# Designing a nanobody against a Helicobacter Bro-N domain-containing protein

Target, a Bro-N domain-containing protein from Helicobacter: MQLQVFNHKDLGQVRVIGDNENPLFCLRDICEVLEIGNVSDVKNAINREFEGGVDLIYPIQDSLGRTQQATFITEPQLYFVLMRSDKPKAKPFRQWVVNEVLPSC

Starting nanobody, numbered sequentially: QVQLQESGGGLVQAGGSLRLSCAASGSFAYILVWGWYRQAPGKQREFVAISVRHHNAVAGSVKGRFTISRDNAKNTVYLQMNSLEPEDTAVYYCNVMILDDKYWGQGTQVTVSA

In silico complex, binder last:
């Protein structure tokens, strides 16, 4: 799977693997954009609601070149988070994803 | 502005089936996300199903019994509910997201009797 990194000056960084048809989004990056401090609460909410839950863990490199295991979520799971969020950055984030991130995958 | 109209709710005996519909009208380019949620008395609103582009997903609690589908030409989403149980009794809400905003329907009551 090819890792792509998308940067937005106001929203920050989002790492994506897969392709336009089946994109996977780094959950920690989503939480950083939305300013959600408790990543585990979001992961638990998805696990409670979705069949299969969140079990997509892939190795990625940090800034020091060390391998870290990161949780990735599917597009339906991403929009589940966005539909339920009252965070002010949720709207510009979904606009960025739809208009720039997904078309570039 | 998007207006949502749910229909198809009602009273049904356990083991029965219902099909809910939600039609969207108003001013919008396209619906990005369709969703179904439900709320039983005294409980929090819970996720039932979601449809995003070519992906559909349902809650674990309704797997194998409920199916989400849509007709883009009619701007309508459906929830097919089979093998209904009394625990499925709730108000079912249609929810949509477009780029600019999110909208909820008024809800339709589903009552499953023993």
């Amino acid at each position: 799977m090819q890792l792509q990194v998308f940067n937005h000056k106001d929203l920050g960084q989002v790492r994506v693997i897969g392709d336009n048809e089946n994109p996977l989004f780094c959950l920690r990056d989503i939480c950083e954009v939305l300013e959600i401090g408790n990543v585990s609460d979001v992961k638990n909410a998805i696990n409670r609601e979705f069949e299969g839950g969140v079990d997509l863990i892939y190795p990625i490199q940090d800034s020091l070149g060390r391998t870290q295991q990161a949780t990735f979520i599917t597009e339906p799971q991403l929009y589940f988070v966005l539909m339920r969020s009252d965070k002010p950055k949720a709207k510009p984030f979904r606009q960025w994803v739809v208009n720039e991130v997904l078309p570039s995958c | 502005q998007v207006q949502l109209q749910e229909s198809g709710g009602g009273l049904v005996q356990a083991g029965g089936s219902l099909r809910l519909s939600c039609a969207a009208s108003g001013s919008f380019a396209y619906i990005l996300v369709w969703g179904w949620y439900r709320q039983a008395p005294g409980k929090q609103r819970e996720f039932v199903a979601i449809s995003v582009r070519h992906h559909n997903a349902v809650a674990g609690s309704v797997k194998g019994r409920f199916t989400i589908s849509r007709d883009n030409a009619k701007n309508t989403v459906y929830l097919q509910m089979n093998s209904l149980e009394p625990e499925d009794t709730a108000v079912y809400y249609c929810n949509v997201m477009i780029l600019d905003d999110k909208y909820w329907g008024q809800g339709t009551q589903v009552t499953v009797s023993a």

All structures and binding effects here were predicted by computation, and none were measured.

## Variant 1

The swaps were p.Arg53Tyr and p.Met97Leu. In CDR2, Arg53 had hydrogen-bonded to target Asn20 and formed a salt bridge with Glu75; in CDR3, Met97 had rested against target Tyr79, Met83 and Arg94. Predicted affinity decreased sharply. Tyr53 merely leaned on Glu75, and Leu97 missed Tyr79. Losing the charge pairing and the long methionine could both have hurt.

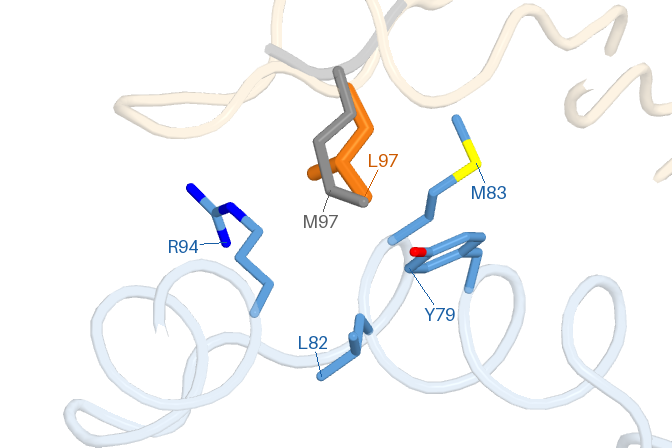
The p.Met97Leu swap near target Tyr79, Met83 and Arg94, with the old side chain gray, the new one orange and target residues blue. In every panel, a dashed line is a polar contact in that particular model; the text goes by what most predictions agree on, which may be fewer bonds.

## Variant 2

This combined p.Val33Ile, p.Arg53Lys and p.Leu99Trp. Val33 in CDR1 had touched target Tyr79 and Met83, Arg53 had held Asn20 and Glu75, and Leu99 had lain against Gln95 and Val98. Adding these swaps was expected to make binding much weaker. No reliable bound arrangement emerged, leaving the cause unclear.

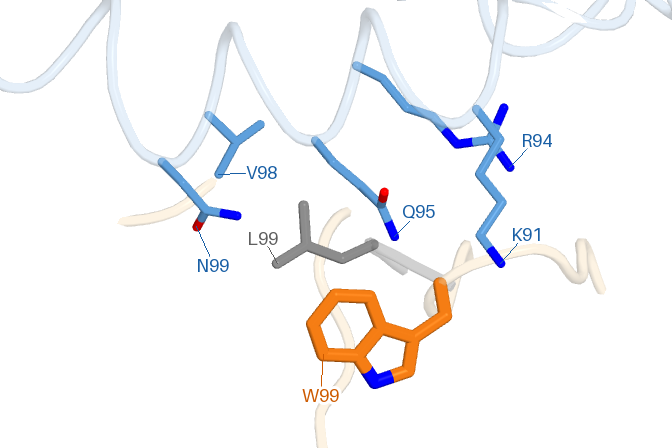
The p.Leu99Trp swap beside target Arg94, Gln95 and Val98.

## Variant 3

Next came p.Leu32Trp, p.Val33Ile and p.Ala59Tyr. Leu32 had contacted target Tyr79 and Val98, Val33 had met Tyr79 and Met83, and Ala59 had grazed Glu49 and Glu51. With these made, predicted recognition deteriorated badly. The binder could not be placed with confidence; every swap added bulk, so crowding was one possibility.

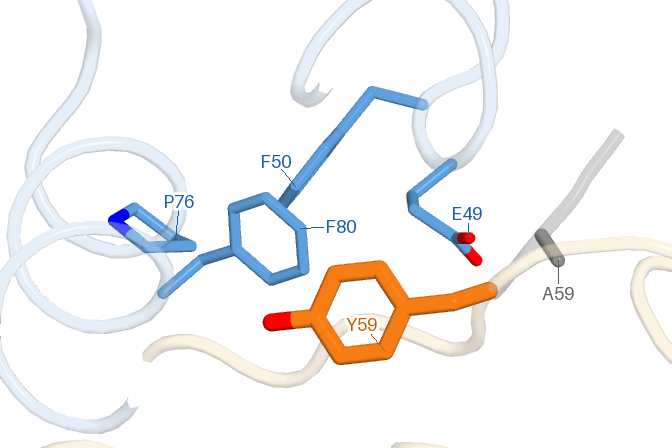
The p.Ala59Tyr swap near target Glu49, Phe50 and Phe80.

## Variant 4

The swaps were p.Ile31Val, p.Val33Ala and p.His55Gln. Ile31 had no lasting target contact, Val33 had touched target Tyr79 and Met83, and His55 had met Pro76 and hydrogen-bonded to the Glu21 backbone. The predicted effect was stronger binding, and this became the working design.

Ala33 kept only Tyr79, and Gln55 only Pro76. Elsewhere, binder Ile50 reached target Pro76, and Asp100 gained a backbone hydrogen bond to target Arg94. A smaller residue 33 may have let the binder settle better, though no swap was isolated.

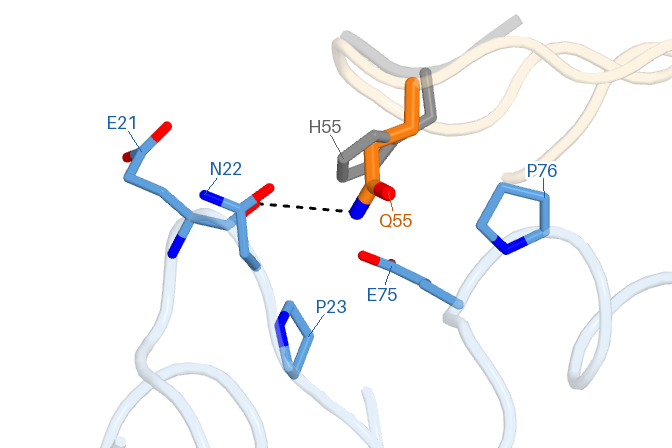
The p.His55Gln swap near target Glu21 and Pro76.

## Variant 5

Here p.Val52Thr was examined, at a valine nestled against target Glu75, Pro76 and Tyr79. Predicted binding was essentially unaffected, and the working design stood. Threonine kept those neighbours, probably because it shares valine's size and branched shape, although binder His54 lost its bond to the target Glu21 backbone.

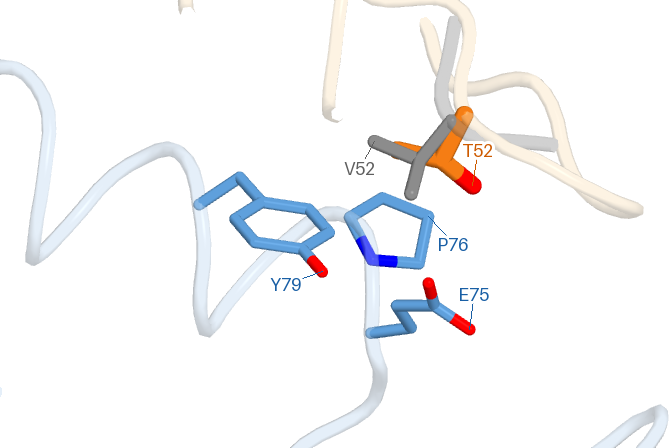
The p.Val52Thr swap among target Glu75, Pro76 and Tyr79.

## Variant 6

This paired p.Ala29Ser, at a residue with no consistent target contact, with p.Ala57Pro, at one touching target Phe50. Once these were adopted, the modelled binder bound more tightly, giving a new working design.

Ser29 still made no stable contact. Pro57 spanned target Phe50 and Pro76, while binder Ile50 let go of Pro76 and Met83. Proline's nonpolar ring plausibly suited this patch and stiffened CDR2, but a contribution from Ser29 could not be excluded.

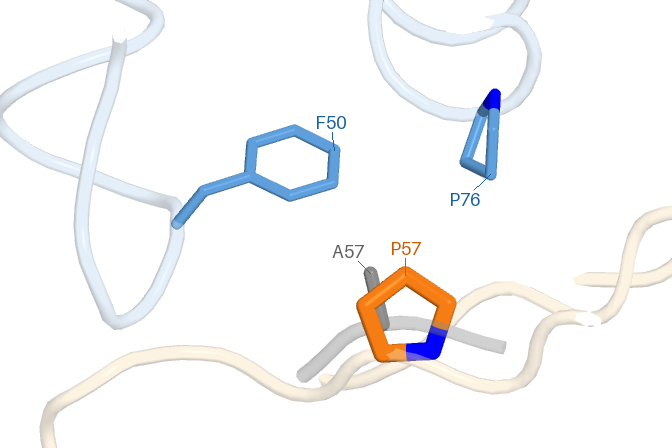
The p.Ala57Pro swap beside target Phe50 and Pro76.

## Variant 7

The swaps were p.Ala33Ile, p.Val52His and p.Lys102Trp. Ala33 had touched target Tyr79, and Val52 had met Glu75, Pro76 and Tyr79. Binder Lys102 had hydrogen-bonded to the target backbone at Met83 and Ser85 and paired with Asp86. Predicted affinity fell steeply, and no trustworthy complex resulted. Tryptophan could not have replaced lysine's charge, but the other enlargements were also suspects.

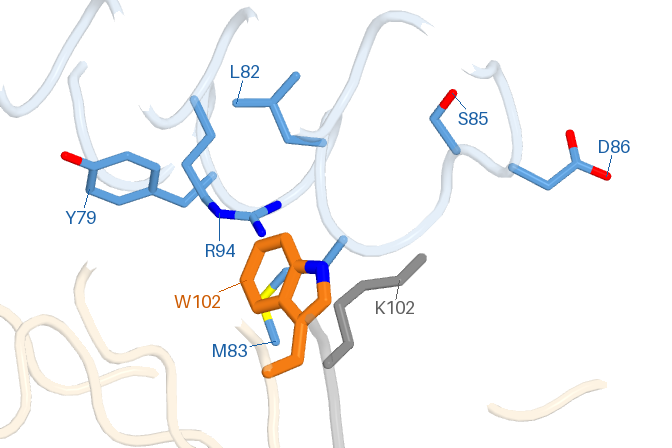
The p.Lys102Trp swap near target Met83, Ser85 and Asp86.

## Variant 8

This brought together p.Tyr30Lys, p.Val52Phe and p.Leu99Gln. Tyr30 and Leu99 had both covered target Val98, and Val52 had sat against Glu75, Pro76 and Tyr79. The additions were expected to weaken binding greatly. With the binder's placement uncertain, polar residues around Val98 and crowding at 52 were only guesses at the cause.

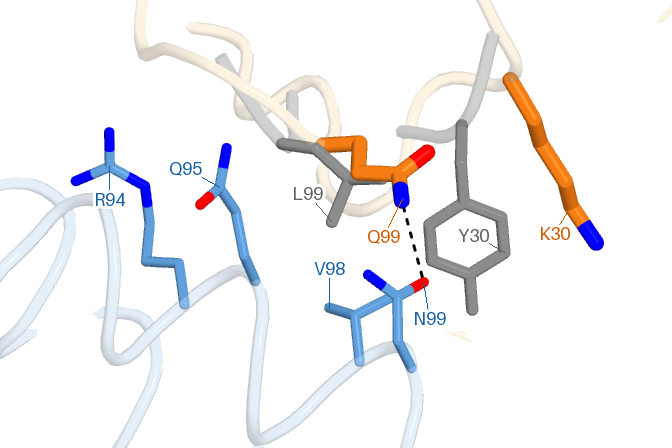
The p.Leu99Gln and p.Tyr30Lys swaps near target Gln95, Val98 and Asn99.

## Variant 9

The swaps were p.Ala33Gly, p.Leu99Tyr and p.Asp100Ser. Ala33 had met target Tyr79, Leu99 had touched Gln95 and Val98, and the backbones of Leu99 and Asp100 had bonded to Arg94. With these in place, predicted recognition deteriorated.

Gly33 made a backbone hydrogen bond to Tyr79, and Ser100 kept the Arg94 bond. Tyr99 bonded to target Asn99 but left Val98. Binder residues 60, 98 and 99 lost backbone bonds, which the new polar contacts apparently did not repay.

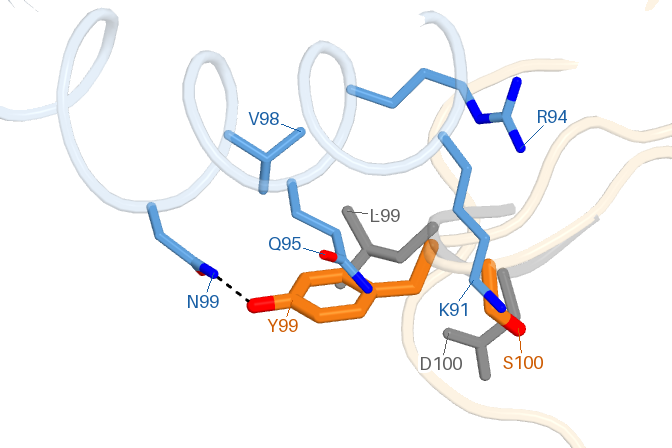
The p.Leu99Tyr and p.Asp100Ser swaps near target Arg94, Gln95, Val98 and Asn99.

## Variant 10

CDR2 received p.Val52Lys, p.His54Gln and p.Pro57Val. Val52 had contacted target Glu75, Pro76 and Tyr79, His54 had held Glu21, and Pro57 had touched Phe50 and Pro76. The predicted effect was far weaker binding. No dependable pose was found, so contacts could not explain the drop.

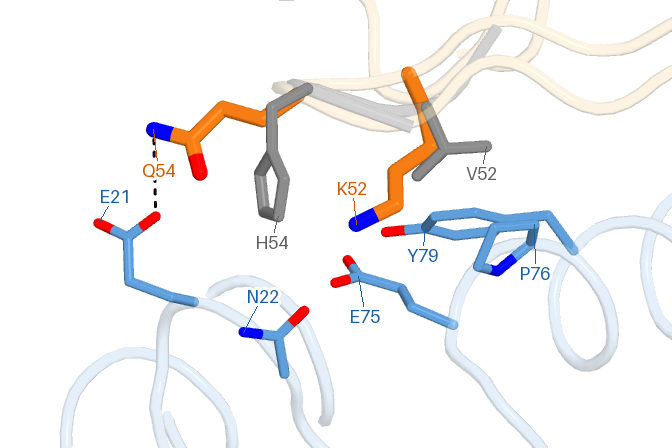
The p.Val52Lys and p.His54Gln swaps near target Glu21, Glu75, Pro76 and Tyr79.

## Variant 11

Here p.Leu32Asp, p.Val52Thr and p.Ile98Asp were examined. Leu32 had touched target Tyr79, Arg94 and Val98, Val52 had met Glu75, Pro76 and Tyr79, and Ile98 had bonded to Arg94 through its backbone. Computed binding was about the same, and the swaps were not kept.

Asp32 formed a salt bridge with Arg94 but lost Val98, Thr52 lost Glu75, and Asp98 retained its backbone bond. Binder Leu99 and Asp100 gained backbone bonds to target Gln95 and Lys91, though Asp100 released Arg94. Gains and losses may have cancelled.

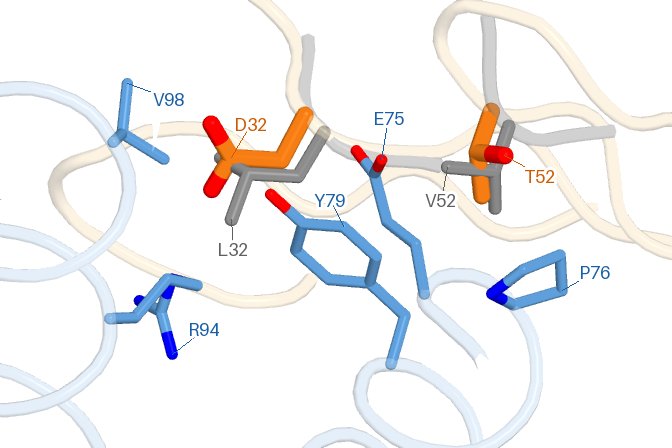
The p.Leu32Asp and p.Val52Thr swaps near target Pro76, Tyr79, Arg94 and Val98.

## Variant 12

This paired p.Ala59Thr with p.Asp101Met. Ala59 had only brushed target Glu49 and Glu51, and Asp101 had skimmed Arg94. The resulting binder was predicted to bind much more loosely. Thr59 still grazed Glu49, Met101 made no regular contact, and binder Gly60 lost its backbone bond to Glu49. A larger neighbour may have displaced Gly60, but the contacts hardly explained so large a fall.

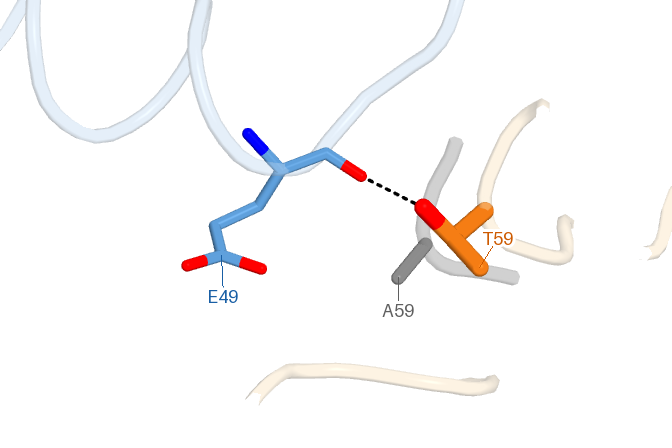
The p.Ala59Thr swap beside target Glu49.

## Variant 13

The lone swap, p.Arg53Ile, replaced the arginine linking target Asn20 and Glu75. Predicted affinity decreased drastically. Ile53 found no lasting partner, and binder His54 and Gly60 lost their bonds to the target backbone at Glu21 and Glu49. Arginine therefore appeared to anchor CDR2, with a reach, charge and hydrogen-bonding tip that isoleucine lacks.

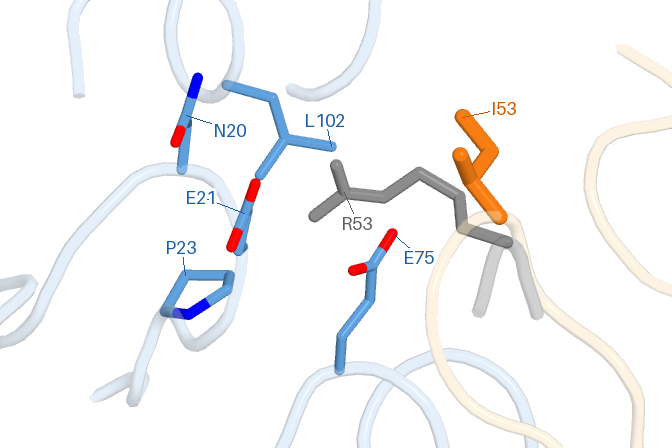
The p.Arg53Ile swap near target Asn20, Glu21 and Glu75.

## Variant 14

The swaps were p.Leu32Trp and p.Arg53Ser. Leu32 had lain against target Tyr79, Arg94 and Val98, while Arg53 had gripped Asn20 and Glu75. Adding both was expected to make binding far weaker. Trp32 spread onto target Leu78 and Leu82 and hydrogen-bonded to Glu75, which Ser53 scarcely reached. The missing arginine probably outweighed any benefit from the broader contact.

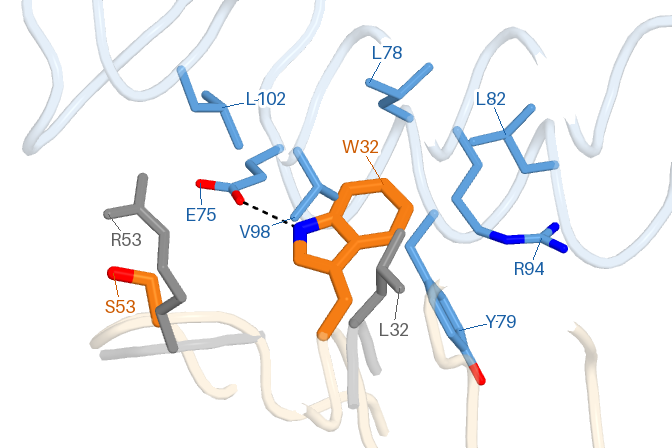
The p.Leu32Trp and p.Arg53Ser swaps near target Glu75, Leu78, Tyr79 and Leu82.

## Variant 15

This combined p.Val52Leu and p.Met97Phe. Val52 had touched target Glu75, Pro76 and Tyr79, and Met97 had fitted among Tyr79, Leu82, Met83 and Arg94. Predicted recognition deteriorated severely. Leu52 lost Glu75, both Phe97 and binder Ala33 lost Tyr79, and framework Phe47 lost its backbone bond to target Glu49. Both swaps stayed hydrophobic, so shape was the likelier problem.

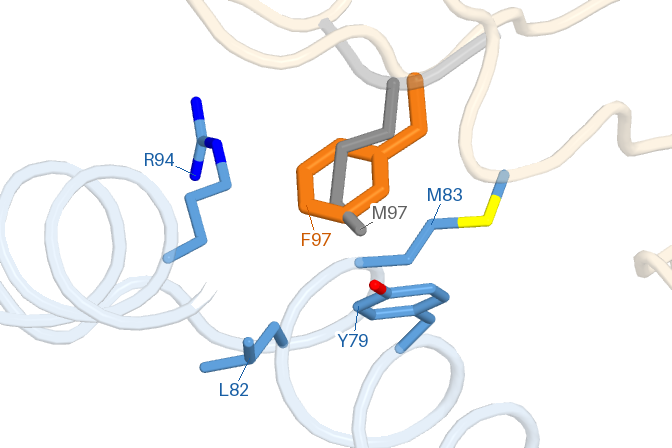
The p.Met97Phe swap among target Tyr79, Leu82, Met83 and Arg94.

## Variant 16

The swaps were p.Asp100Glu and p.Asp101Asn. Asp100 had made a backbone bond to target Arg94, which Asp101 only brushed. Predicted binding was neither stronger nor weaker, so the working design stayed. Glu100 grazed target Lys91 and Arg94 without that bond, and Asn101 grazed Arg94. This edge seemed tolerant of similar polar residues.

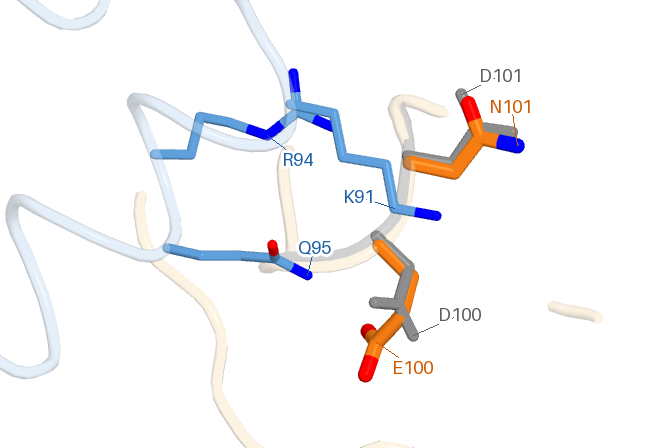
The p.Asp100Glu and p.Asp101Asn swaps near target Lys91, Arg94 and Gln95.

## Variant 17

Here p.Met97Arg, p.Leu99Ser and p.Asp100Tyr were examined. Met97 had met target Tyr79, Leu82, Met83 and Arg94, Leu99 had touched Gln95 and Val98, and Asp100 had bonded to Arg94. Predicted binding was greatly diminished, with no credible docking. Putting a positive charge in a largely nonpolar site beside Arg94 may have hurt, as might shrinking Leu99.

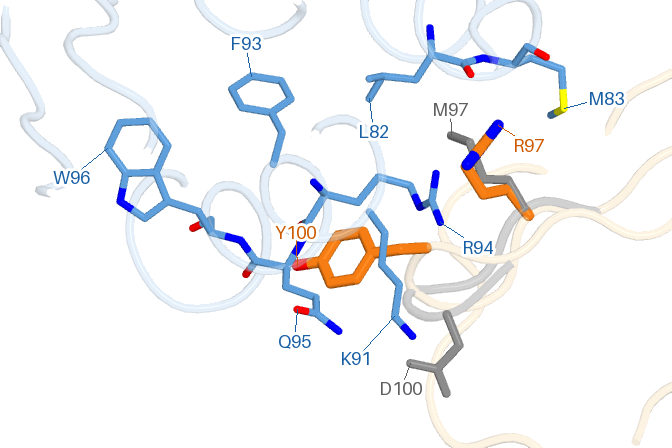
The p.Met97Arg and p.Asp100Tyr swaps, overlaid on the earlier design's pose, near target Met83, Lys91, Arg94 and Gln95.

## Variant 18

The single swap p.Ile98Asp changed a residue whose backbone had bonded to target Arg94. Once it was adopted, the binder was predicted to bind more tightly, and it became the working design.

Asp98 kept that bond. Binder Leu99 gained a backbone bond to target Gln95, and Asp100 gained bonds to Lys91 and Gln95. The effect looked indirect: aspartate may have favored a better loop shape, or suited the positive charge around Lys91 and Arg94. The swaps accompanying it in variant 11 may have masked this benefit.

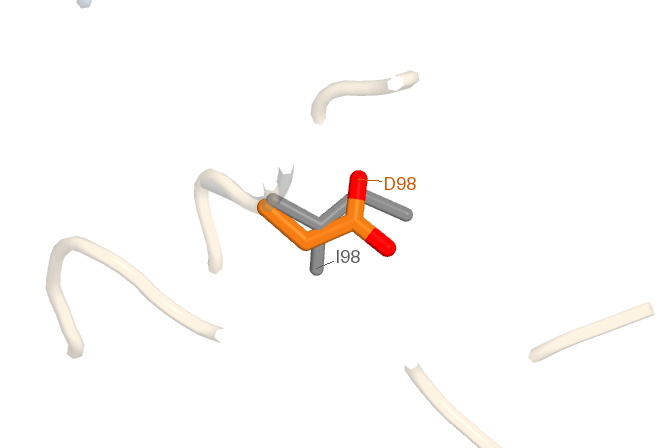
The p.Ile98Asp swap, with no target residue close enough to be drawn.

## The final design and what the target wants

Variant 18 was the best overall, with a confidently modelled interface and far better predicted binding than the start. It carried p.Ala29Ser, p.Ile31Val, p.Val33Ala, p.His55Gln, p.Ala57Pro and p.Ile98Asp.

Final sequence: QVQLQESGGGLVQAGGSLRLSCAASGSFSYVLAWGWYRQAPGKQREFVAISVRHQNPVAGSVKGRFTISRDNAKNTVYLQMNSLEPEDTAVYYCNVMDLDDKYWGQGTQVTVSA

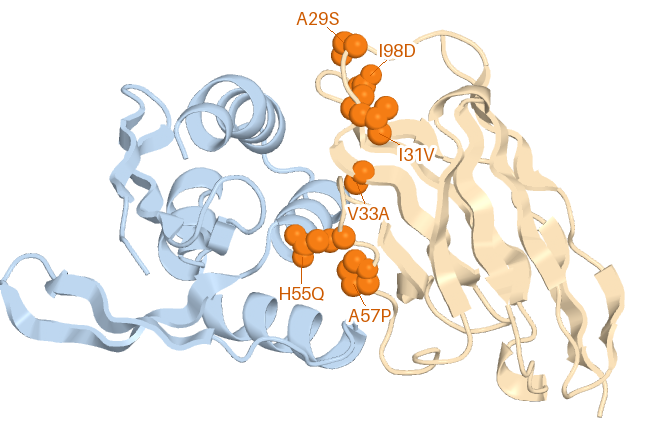
The whole final complex, with the target pale blue, the binder pale orange and side chains differing from the start as orange spheres.

The predictions favored keeping binder Arg53 against target Asn20 and Glu75; every variant replacing it fared far worse, even one using lysine. They also favored a close nonpolar fit around target Phe50, Pro76, Tyr79 and Met83, supplied by binder Phe47, Ile50, Pro57 and flexible Met97, with small alanine at 33 and valine or threonine at 52.

Along the target's Lys91 to Val98 stretch, they favored backbone hydrogen bonds from binder residues 98 to 100, with aspartate at 98, leucine at 99 and an acidic residue at 100. Binder Lys102 added bonds to the target backbone near Met83.

Beyond losing Arg53, the changes to avoid were larger residues at binder positions 33, 52 and 59 and replacements for Met97 or Leu99, though that evidence came from combined swaps.